User: A glycine at the centre of three in a row, flanked by aspartates, marks this site on the Knr4/Smi1-like domain-containing protein from Pseudoduganella lutea. What does a minibinder need to fit there?

The target sequence is: MPNDMKFSSPDRKITESDINSVEATIGLLFPSVLRRQYLQSNGGVPEPYVYEDACIDTVVCEFIPIISDRGRCTAVSMYQNLVLDKGIVFLSYFPFAIDGGGDYFFADCSTEIAEVSFFSGELRSLIPLSIGISEFWMKLKPE

The starting binder is: GRRERLAREYKFARELFEIIQEAAAKGSREALYDAIEEMIEMAKTPDEQEVARRLIDWAKWFYGL

The predicted pose of the binder on its target:
């Protein structure tokens, strides 16, 4: 976490072995930057939480845990639904966060920097943000 | 705009999202519909109702309701 970002309410801490199991389950390898994120914080509510750039202007509701002991949906189940079942994005795209209106942020796991895109329900399409996930974190700001 | 509305009701949106995520983990359509009814009842102001509407629309689309 490069800036003053904090995550409240993360799910249980996970290990390299847990991540390896997730990758085997979904058939997708996480770039190291995304793997490090899950090792540091398995989901959680970001503070600060506003994302604003020339393309979109929204609030990030949650970074989604990949494994949960709290009886909730995980990013793995969302990948299986959105990507494998519904096919709304390419297979390399992994949903790591959701905005306050139910739209998803995806990381392109085929890229070293885990390039971030936002799936707009209004446009029914991806909006590339043209930044990696580390820069995405640094751009979150307070309201 | 979208961000201004969502930021005003940010805490409310998070509460609704937690309700629907918890219901989804139970794995039944009945639990999802119960959560949607709760989300509707919680939304009192027009702004809250718009936030709830968007999250309910998302939930119905995502879970095939």
């Amino acid at each position: 976490m490069p800036n003053d970002m904090k995550f409240s309410s993360p799910d249980r801490k996970i290990t390299e072995s847990d991540i390896n199991s997730v990758e085997a389950t979904i058939g997708l390898l996480f770039p190291s930057v995304l793997r490090r994120q899950y090792l540091q914080s398995n989901g959680g509510v970001p503070e600060p939480y506003v994302y604003e750039d020339a393309c979109i202007d929204t609030v990030v509701c949650e970074f989604i845990p990949i494994i949960s002991d709290r009886g909730r949906c995980t990013a793995v189940s969302m990948y299986q639904n959105l990507v494998l079942d519904k096919g709304i994005v390419f297979l390399s795209y992994f949903p790591f966060a959701i905005d306050g209106g139910g739209d998803y942020f995806f990381a392109d796991c085929s890229t070293e920097i885990a390039e971030v895109s936002f799936f707009s329900g209004e446009l029914r399409s991806l909006i590339p943000l043209s930044i990696g996930i580390s820069e995405f974190w640094m751009k979150l700001k307070p309201e | 705009g979208r961000r201004e509305r969502l930021a005003r009701e940010y805490k409310f949106a998070r509460e609704l999202f937690e309700i629907i995520q918890e219901a989804a983990a139970k794995g039944s359509r009945e639990a999802l519909y119960d959560a949607i009814e709760e989300m509707i009842e919680m939304a009192k102001t027009p702004d809250e109702q718009e936030v709830a509407r968007r999250l309910i629309d998302w939930a119905k689309w995502f879970y095939g309701l």

Reply: Each round compares a variant with the incumbent, the best design so far. The structures and the direction of every change in binding come from computation, and no measurement confirms them.

User: What does Y10R do in the binder's first helix?

Reply: The starting design has no reliable placement on the target, so its Tyr10 has no assignable partners. Predicted binding is reduced. The variant cannot be placed reliably either, leaving no contacts to explain the loss.

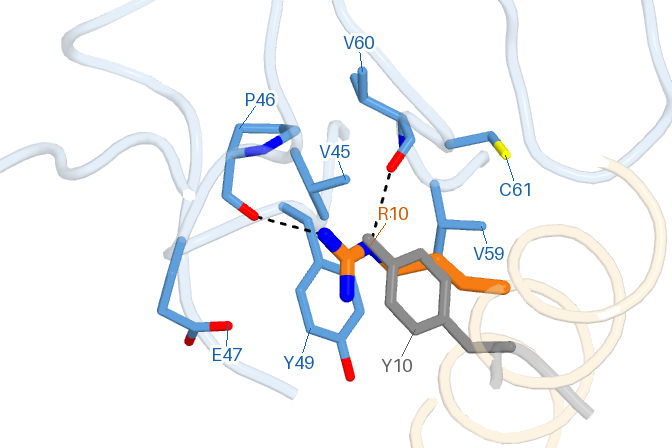
Y10R is shown with the old side chain gray, the new one orange and target residues, including Tyr49, Val59 and Val60, blue. Each close-up shows one of several predicted models, with close polar atoms joined by dashes; the text follows the consensus of the predictions, so the two can differ.

User: And R2E, near the start of that helix?

Reply: The partners of binder Arg2 are equally unknown. Reversing its charge reduces predicted binding. The binder's position remains uncertain, as does the cause.

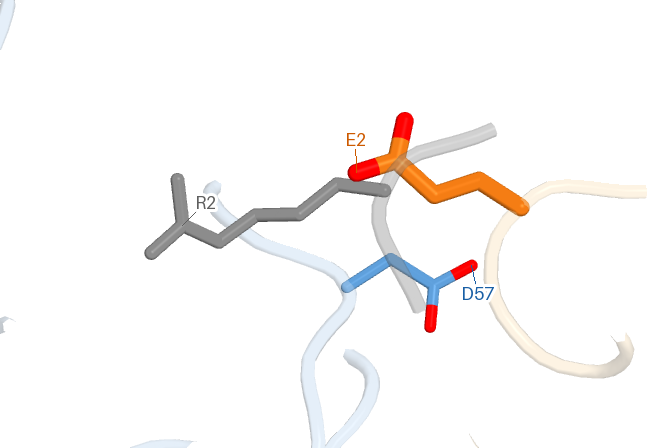
R2E appears beside target Asp57, with the two designs overlaid.

User: What about R14P?

Reply: Binder Arg14, also in the first helix, has no dependable contacts. Predicted binding is reduced, so the starting design remains the incumbent. The variant finds no clear placement, though proline lacks a backbone amide hydrogen and may disrupt the middle of a helix.

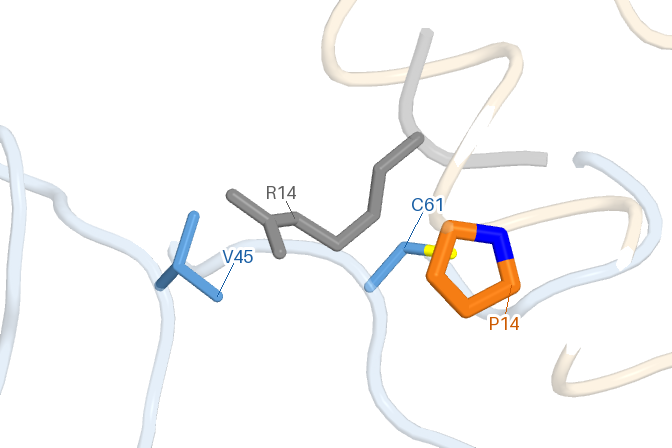
R14P is shown with target Val45 and Cys61.

User: How does W61F fare, in the third helix?

Reply: Binder Trp61 has no partners that can be trusted. With phenylalanine, predicted binding is greatly improved, and this variant becomes the incumbent. The binder now takes a definite position, its Phe61 resting against target Leu82 and Lys86. The smaller ring probably fits beside the leucine and the lysine's hydrocarbon stem more easily than tryptophan does.

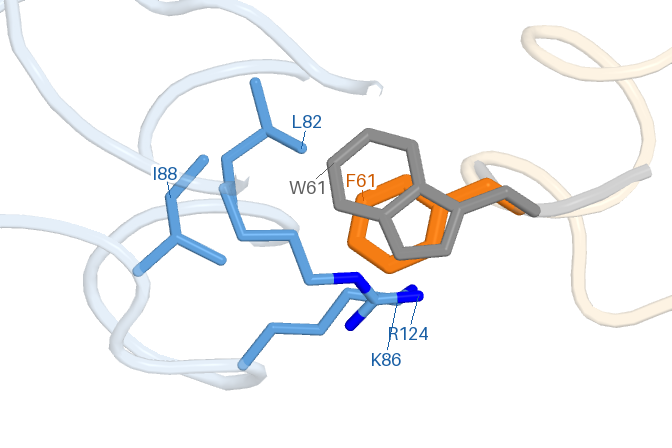
W61F is shown among target Leu82, Lys86, Ile88 and Arg124.

User: What happens with F61I?

Reply: It replaces the ring lying against target Leu82 and Lys86. Predicted binding is greatly reduced, and the binder loses its defined placement. Hydrophobicity alone seems insufficient, since branched isoleucine cannot offer the same flat face. Phe61 stays in the binder.

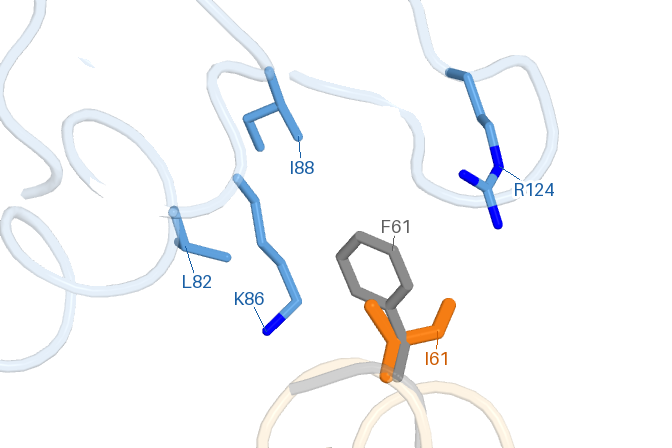
F61I is shown with target Leu82, Lys86, Ile88 and Arg124, with the two designs overlaid.

User: What about R3P and W58N together?

Reply: In the first helix, binder Arg3 touches target Val50 and forms a salt bridge with Glu52, but lies near the target's similarly charged Lys141. In the third, binder Trp58 leans on target Ile98, Gly102 and Tyr104, hydrogen bonding to that tyrosine. The pair greatly improves predicted binding, and both mutations are kept.

Binder Pro3 still touches target Val50, while Asn58 sits against target Gly102 and hydrogen bonds to Asp103 and the Gly101 backbone. The whole binder shifts: its Ala25 meets target Arg72 and Cys73, and its Ala7 backbone bonds to target Glu143. It gives up salt bridges from its Arg14 to target Glu62 and its Glu18 to target Arg72, plus the contact of its Phe17 with target Ile64. A small polar side chain plausibly suits the exposed backbone of the glycine run, but neither mutation can be credited alone.

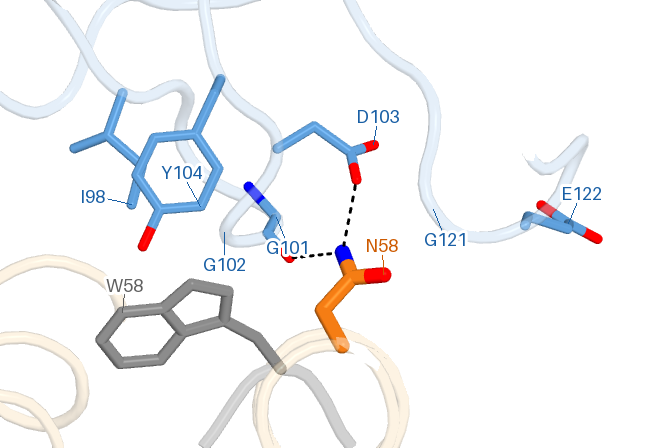
W58N is shown with target residues including Gly101, Gly102, Asp103 and Tyr104.

User: What does R2F do?

Reply: Binder Arg2 only grazes target Asp57. Predicted binding is essentially unchanged, and the incumbent stands. The new ring finds no lasting partner, although binder Phe61 picks up contact with target Lys86. Position 2 seems peripheral in this arrangement.

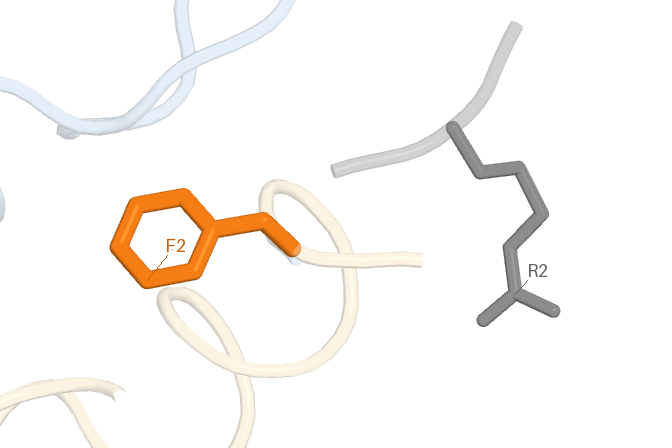
R2F is shown with the two designs overlaid and no target residue near enough to draw.

User: And P3K?

Reply: Binder Pro3 rests on target Val50. Predicted binding is improved, so lysine is carried forward. Binder Lys3 and Leu6 both settle against target Glu143, which loses its hydrogen bond to the binder's Ala7 backbone. A positive side chain near that acidic residue may help, although no salt bridge appears.

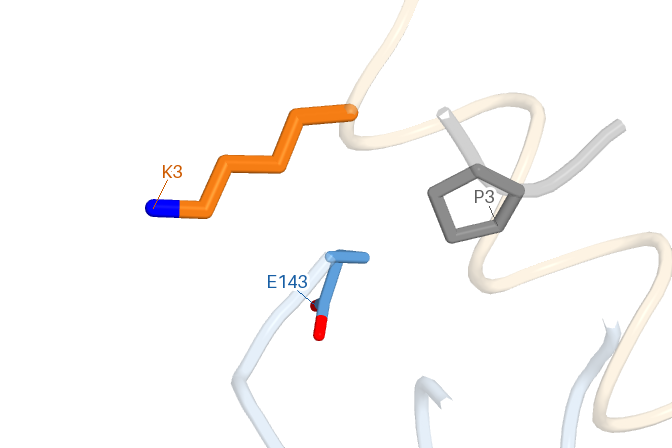
P3K appears beside target Glu143, with the two designs overlaid.

User: How does R14E turn out?

Reply: Binder Arg14 lies against target Val45 and Cys61. Glutamate greatly reduces predicted binding and is not kept. No reliable placement remains. Arginine's long stem may supply packing that glutamate cannot, and a negative charge may be unwelcome near target Glu62.

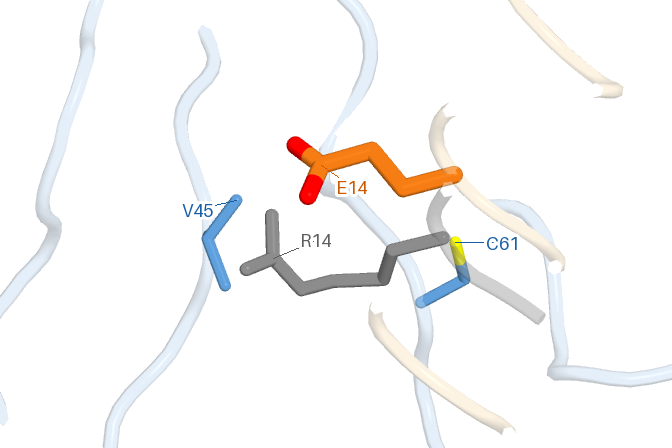
R14E is shown with target Val45 and Cys61.

User: What about Y10H?

Reply: Binder Tyr10 now touches target Val45, Tyr49, Val59, Val60 and Cys61, hydrogen bonding to the backbone of the last two. Predicted binding is improved, and histidine joins the incumbent. It keeps the packing against Tyr49 and Val59 and the bond to Val60. The lost contacts do not explain the gain, but a compact polar ring may sit more comfortably against this stretch of backbone.

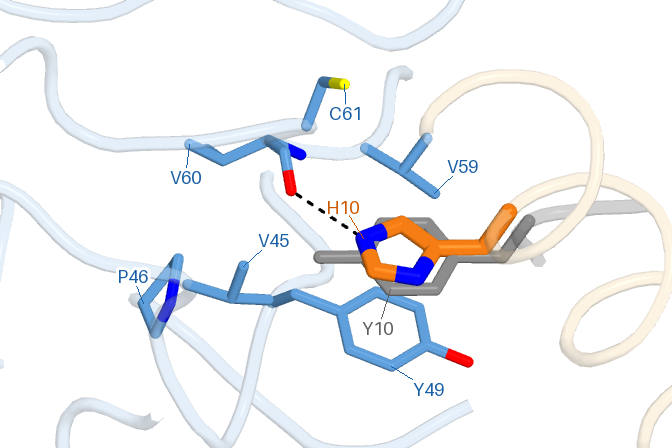
Y10H is shown with target residues including Val45, Tyr49, Val59, Val60 and Cys61.

User: What comes of F61E?

Reply: In the incumbent, binder Phe61 nestles against target Phe119, Gly121 and Arg124, and its backbone hydrogen bonds to target Lys86. This round leaves predicted binding greatly reduced. Glutamate merely brushes Lys86, binder Phe62 leaves target Ile88, and binder Gln21 and Ala25 lose their packing against target Arg72.

Salt bridges form from binder Arg2 and Arg14 to target Glu52 and Glu62 respectively, and binder Glu9 meets target Val59. These apparently cannot make up for the missing ring, which is retained.

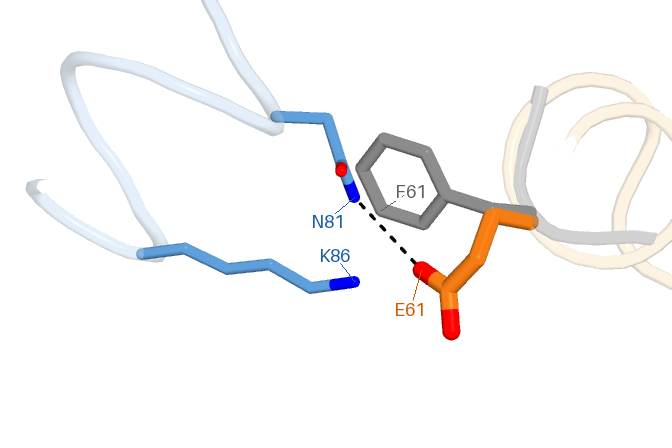
F61E appears with target Asn81 and Lys86, with the two designs overlaid.

User: And Q21R combined with F61R?

Reply: Binder Gln21, in the first helix, touches target Arg72 and hydrogen bonds to the Cys73 backbone, while binder Phe61 has the partners just described. Predicted binding is greatly reduced, and neither mutation is kept. The variant has no dependable placement. The new arginines might be repelled by target Arg72, Lys86 and Arg124, but their effects cannot be separated.

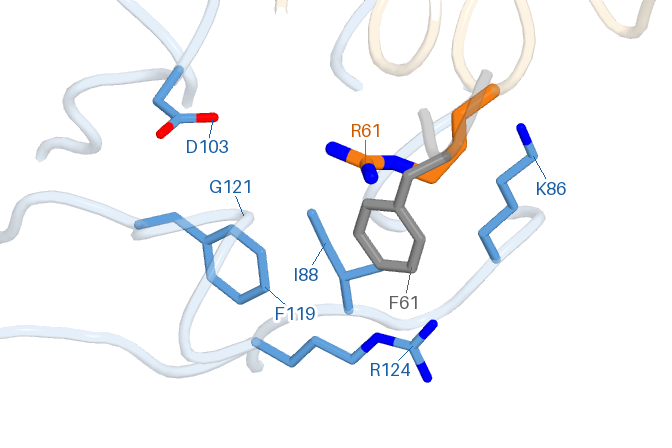
F61R is shown with target residues including Lys86, Phe119, Gly121 and Arg124.

User: What does H10R do?

Reply: Binder His10 contacts target Tyr49 and Val59 and bonds to the Val60 backbone. With arginine, predicted binding is greatly reduced. Yet those contacts survive, joined by a hydrogen bond to the backbone of target Pro46. Elsewhere, binder Leu6 leaves target Glu143, binder Phe17 leaves target Cys61, and binder Gln21 trades target Arg72 for Met78. The long side chain may secure its own contacts at the expense of the rest of the helix.

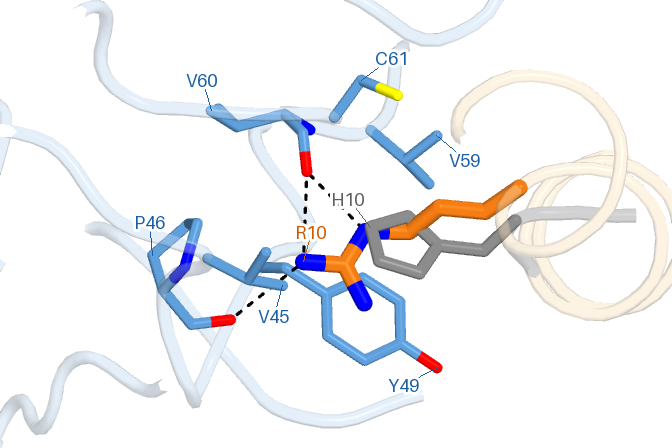
H10R is shown with target residues including Pro46, Tyr49, Val59 and Val60.

User: How about A13S?

Reply: Binder Ala13, in the first helix, sits against target Gly100. Predicted binding is about unchanged, so alanine stays. Serine keeps the contact and adds a hydrogen bond to that glycine's backbone, which perhaps only repays the cost of stripping water from the hydroxyl.

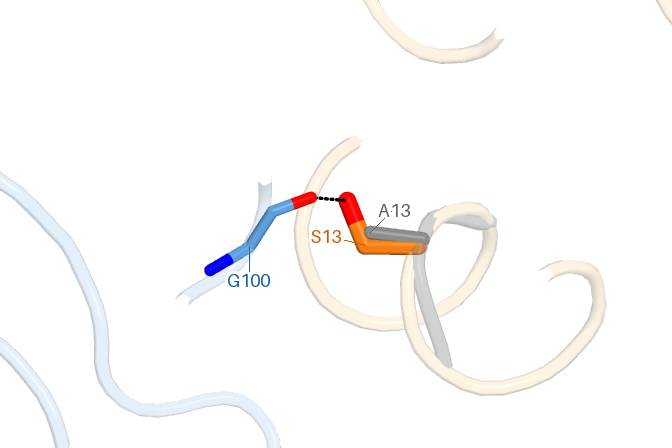
A13S is shown beside target Gly100.

User: What happens with H10S?

Reply: It removes the binder ring that touches target Tyr49 and Val59 and bonds to Val60. Predicted binding is greatly reduced. Serine scarcely reaches target Val59 and Cys61. Binder Phe17 and Gln21 move onto target Met78, the former losing target Cys61 and the latter both Arg72 and the bond to Cys73. Serine is probably too small to anchor the helix here.

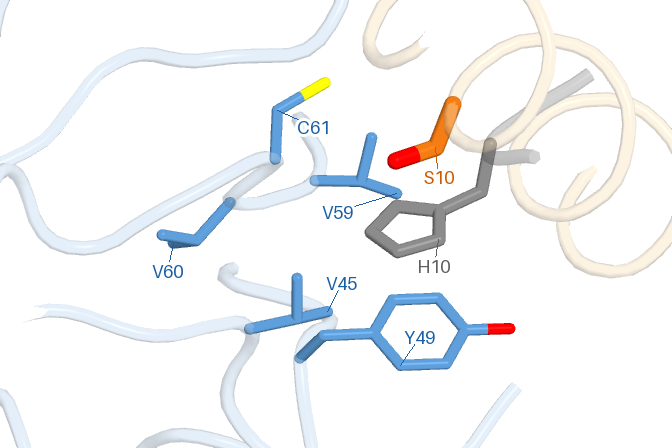
H10S is shown with target Val45, Tyr49, Val59, Val60 and Cys61.

User: And H10V?

Reply: The incumbent still has His10, with its packing and its bond to target Val60. Valine reduces predicted binding, though less than serine does. It preserves contact with target Tyr49 and Val59, but its side chain cannot hydrogen bond. Binder Phe17 leaves target Cys61, and binder Gln21 meets target Met78 while losing its bond to Cys73. Binder Glu18 moves away from the like charge of target Glu62, apparently too little to compensate. Packing seems to do only part of histidine's job.

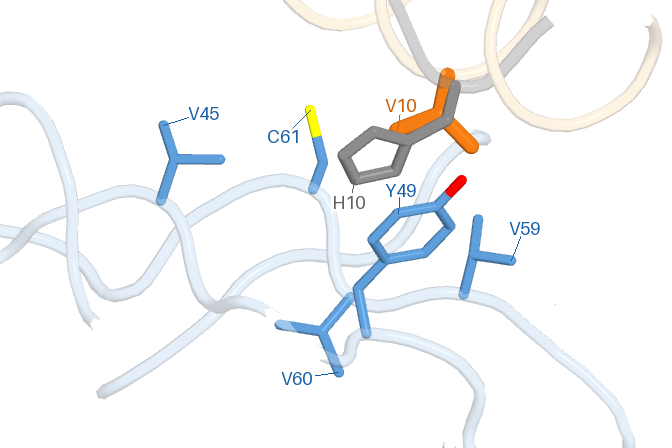
H10V is shown with target Val45, Tyr49, Val59, Val60 and Cys61.

User: Which design comes out best overall?

Reply: It is the incumbent carrying R3K (by way of proline), Y10H, W58N and W61F. Predicted binding is greatly improved over the start, and the interface is modelled with confidence.

Its sequence is: GRKERLAREHKFARELFEIIQEAAAKGSREALYDAIEEMIEMAKTPDEQEVARRLIDNAKFFYGL

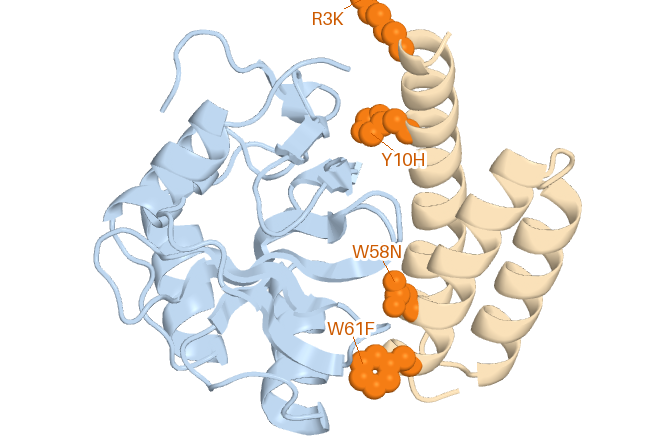
The whole complex is shown with the target pale blue, the binder pale orange and side chains that differ from the start as orange spheres.

User: So what does this target want from a binder?

Reply: The predictions favor an interface shared by the first and third helices. On the first, binder position 10 prefers a compact ring that both packs against target Tyr49 and Val59 and bonds to the Val60 backbone. Lysine suits position 3 near target Glu143, a small residue suits 13 against target Gly100, and arginine suits 14 over target Val45 and Cys61. Binder Phe17, Gln21 and Ala25 extend this face.

On the third helix, the predictions favor phenylalanine at 61, against target Phe119, Gly121 and Arg124. Binder Asn58 supplies hydrogen bonds at the glycine run, though it is never tested alone. Binder Arg54 pairs with target Asp99 and Asp103, and binder Phe62 covers target Leu82, Ile88, Tyr104 and Phe119, but neither is varied.

The predictions disfavor tryptophan, isoleucine or glutamate at 61, proline or glutamate at 14, and arginine, serine or valine at 10. Overall they favor side chains whose size and shape keep both helices seated, even over ones that add a hydrogen bond or salt bridge.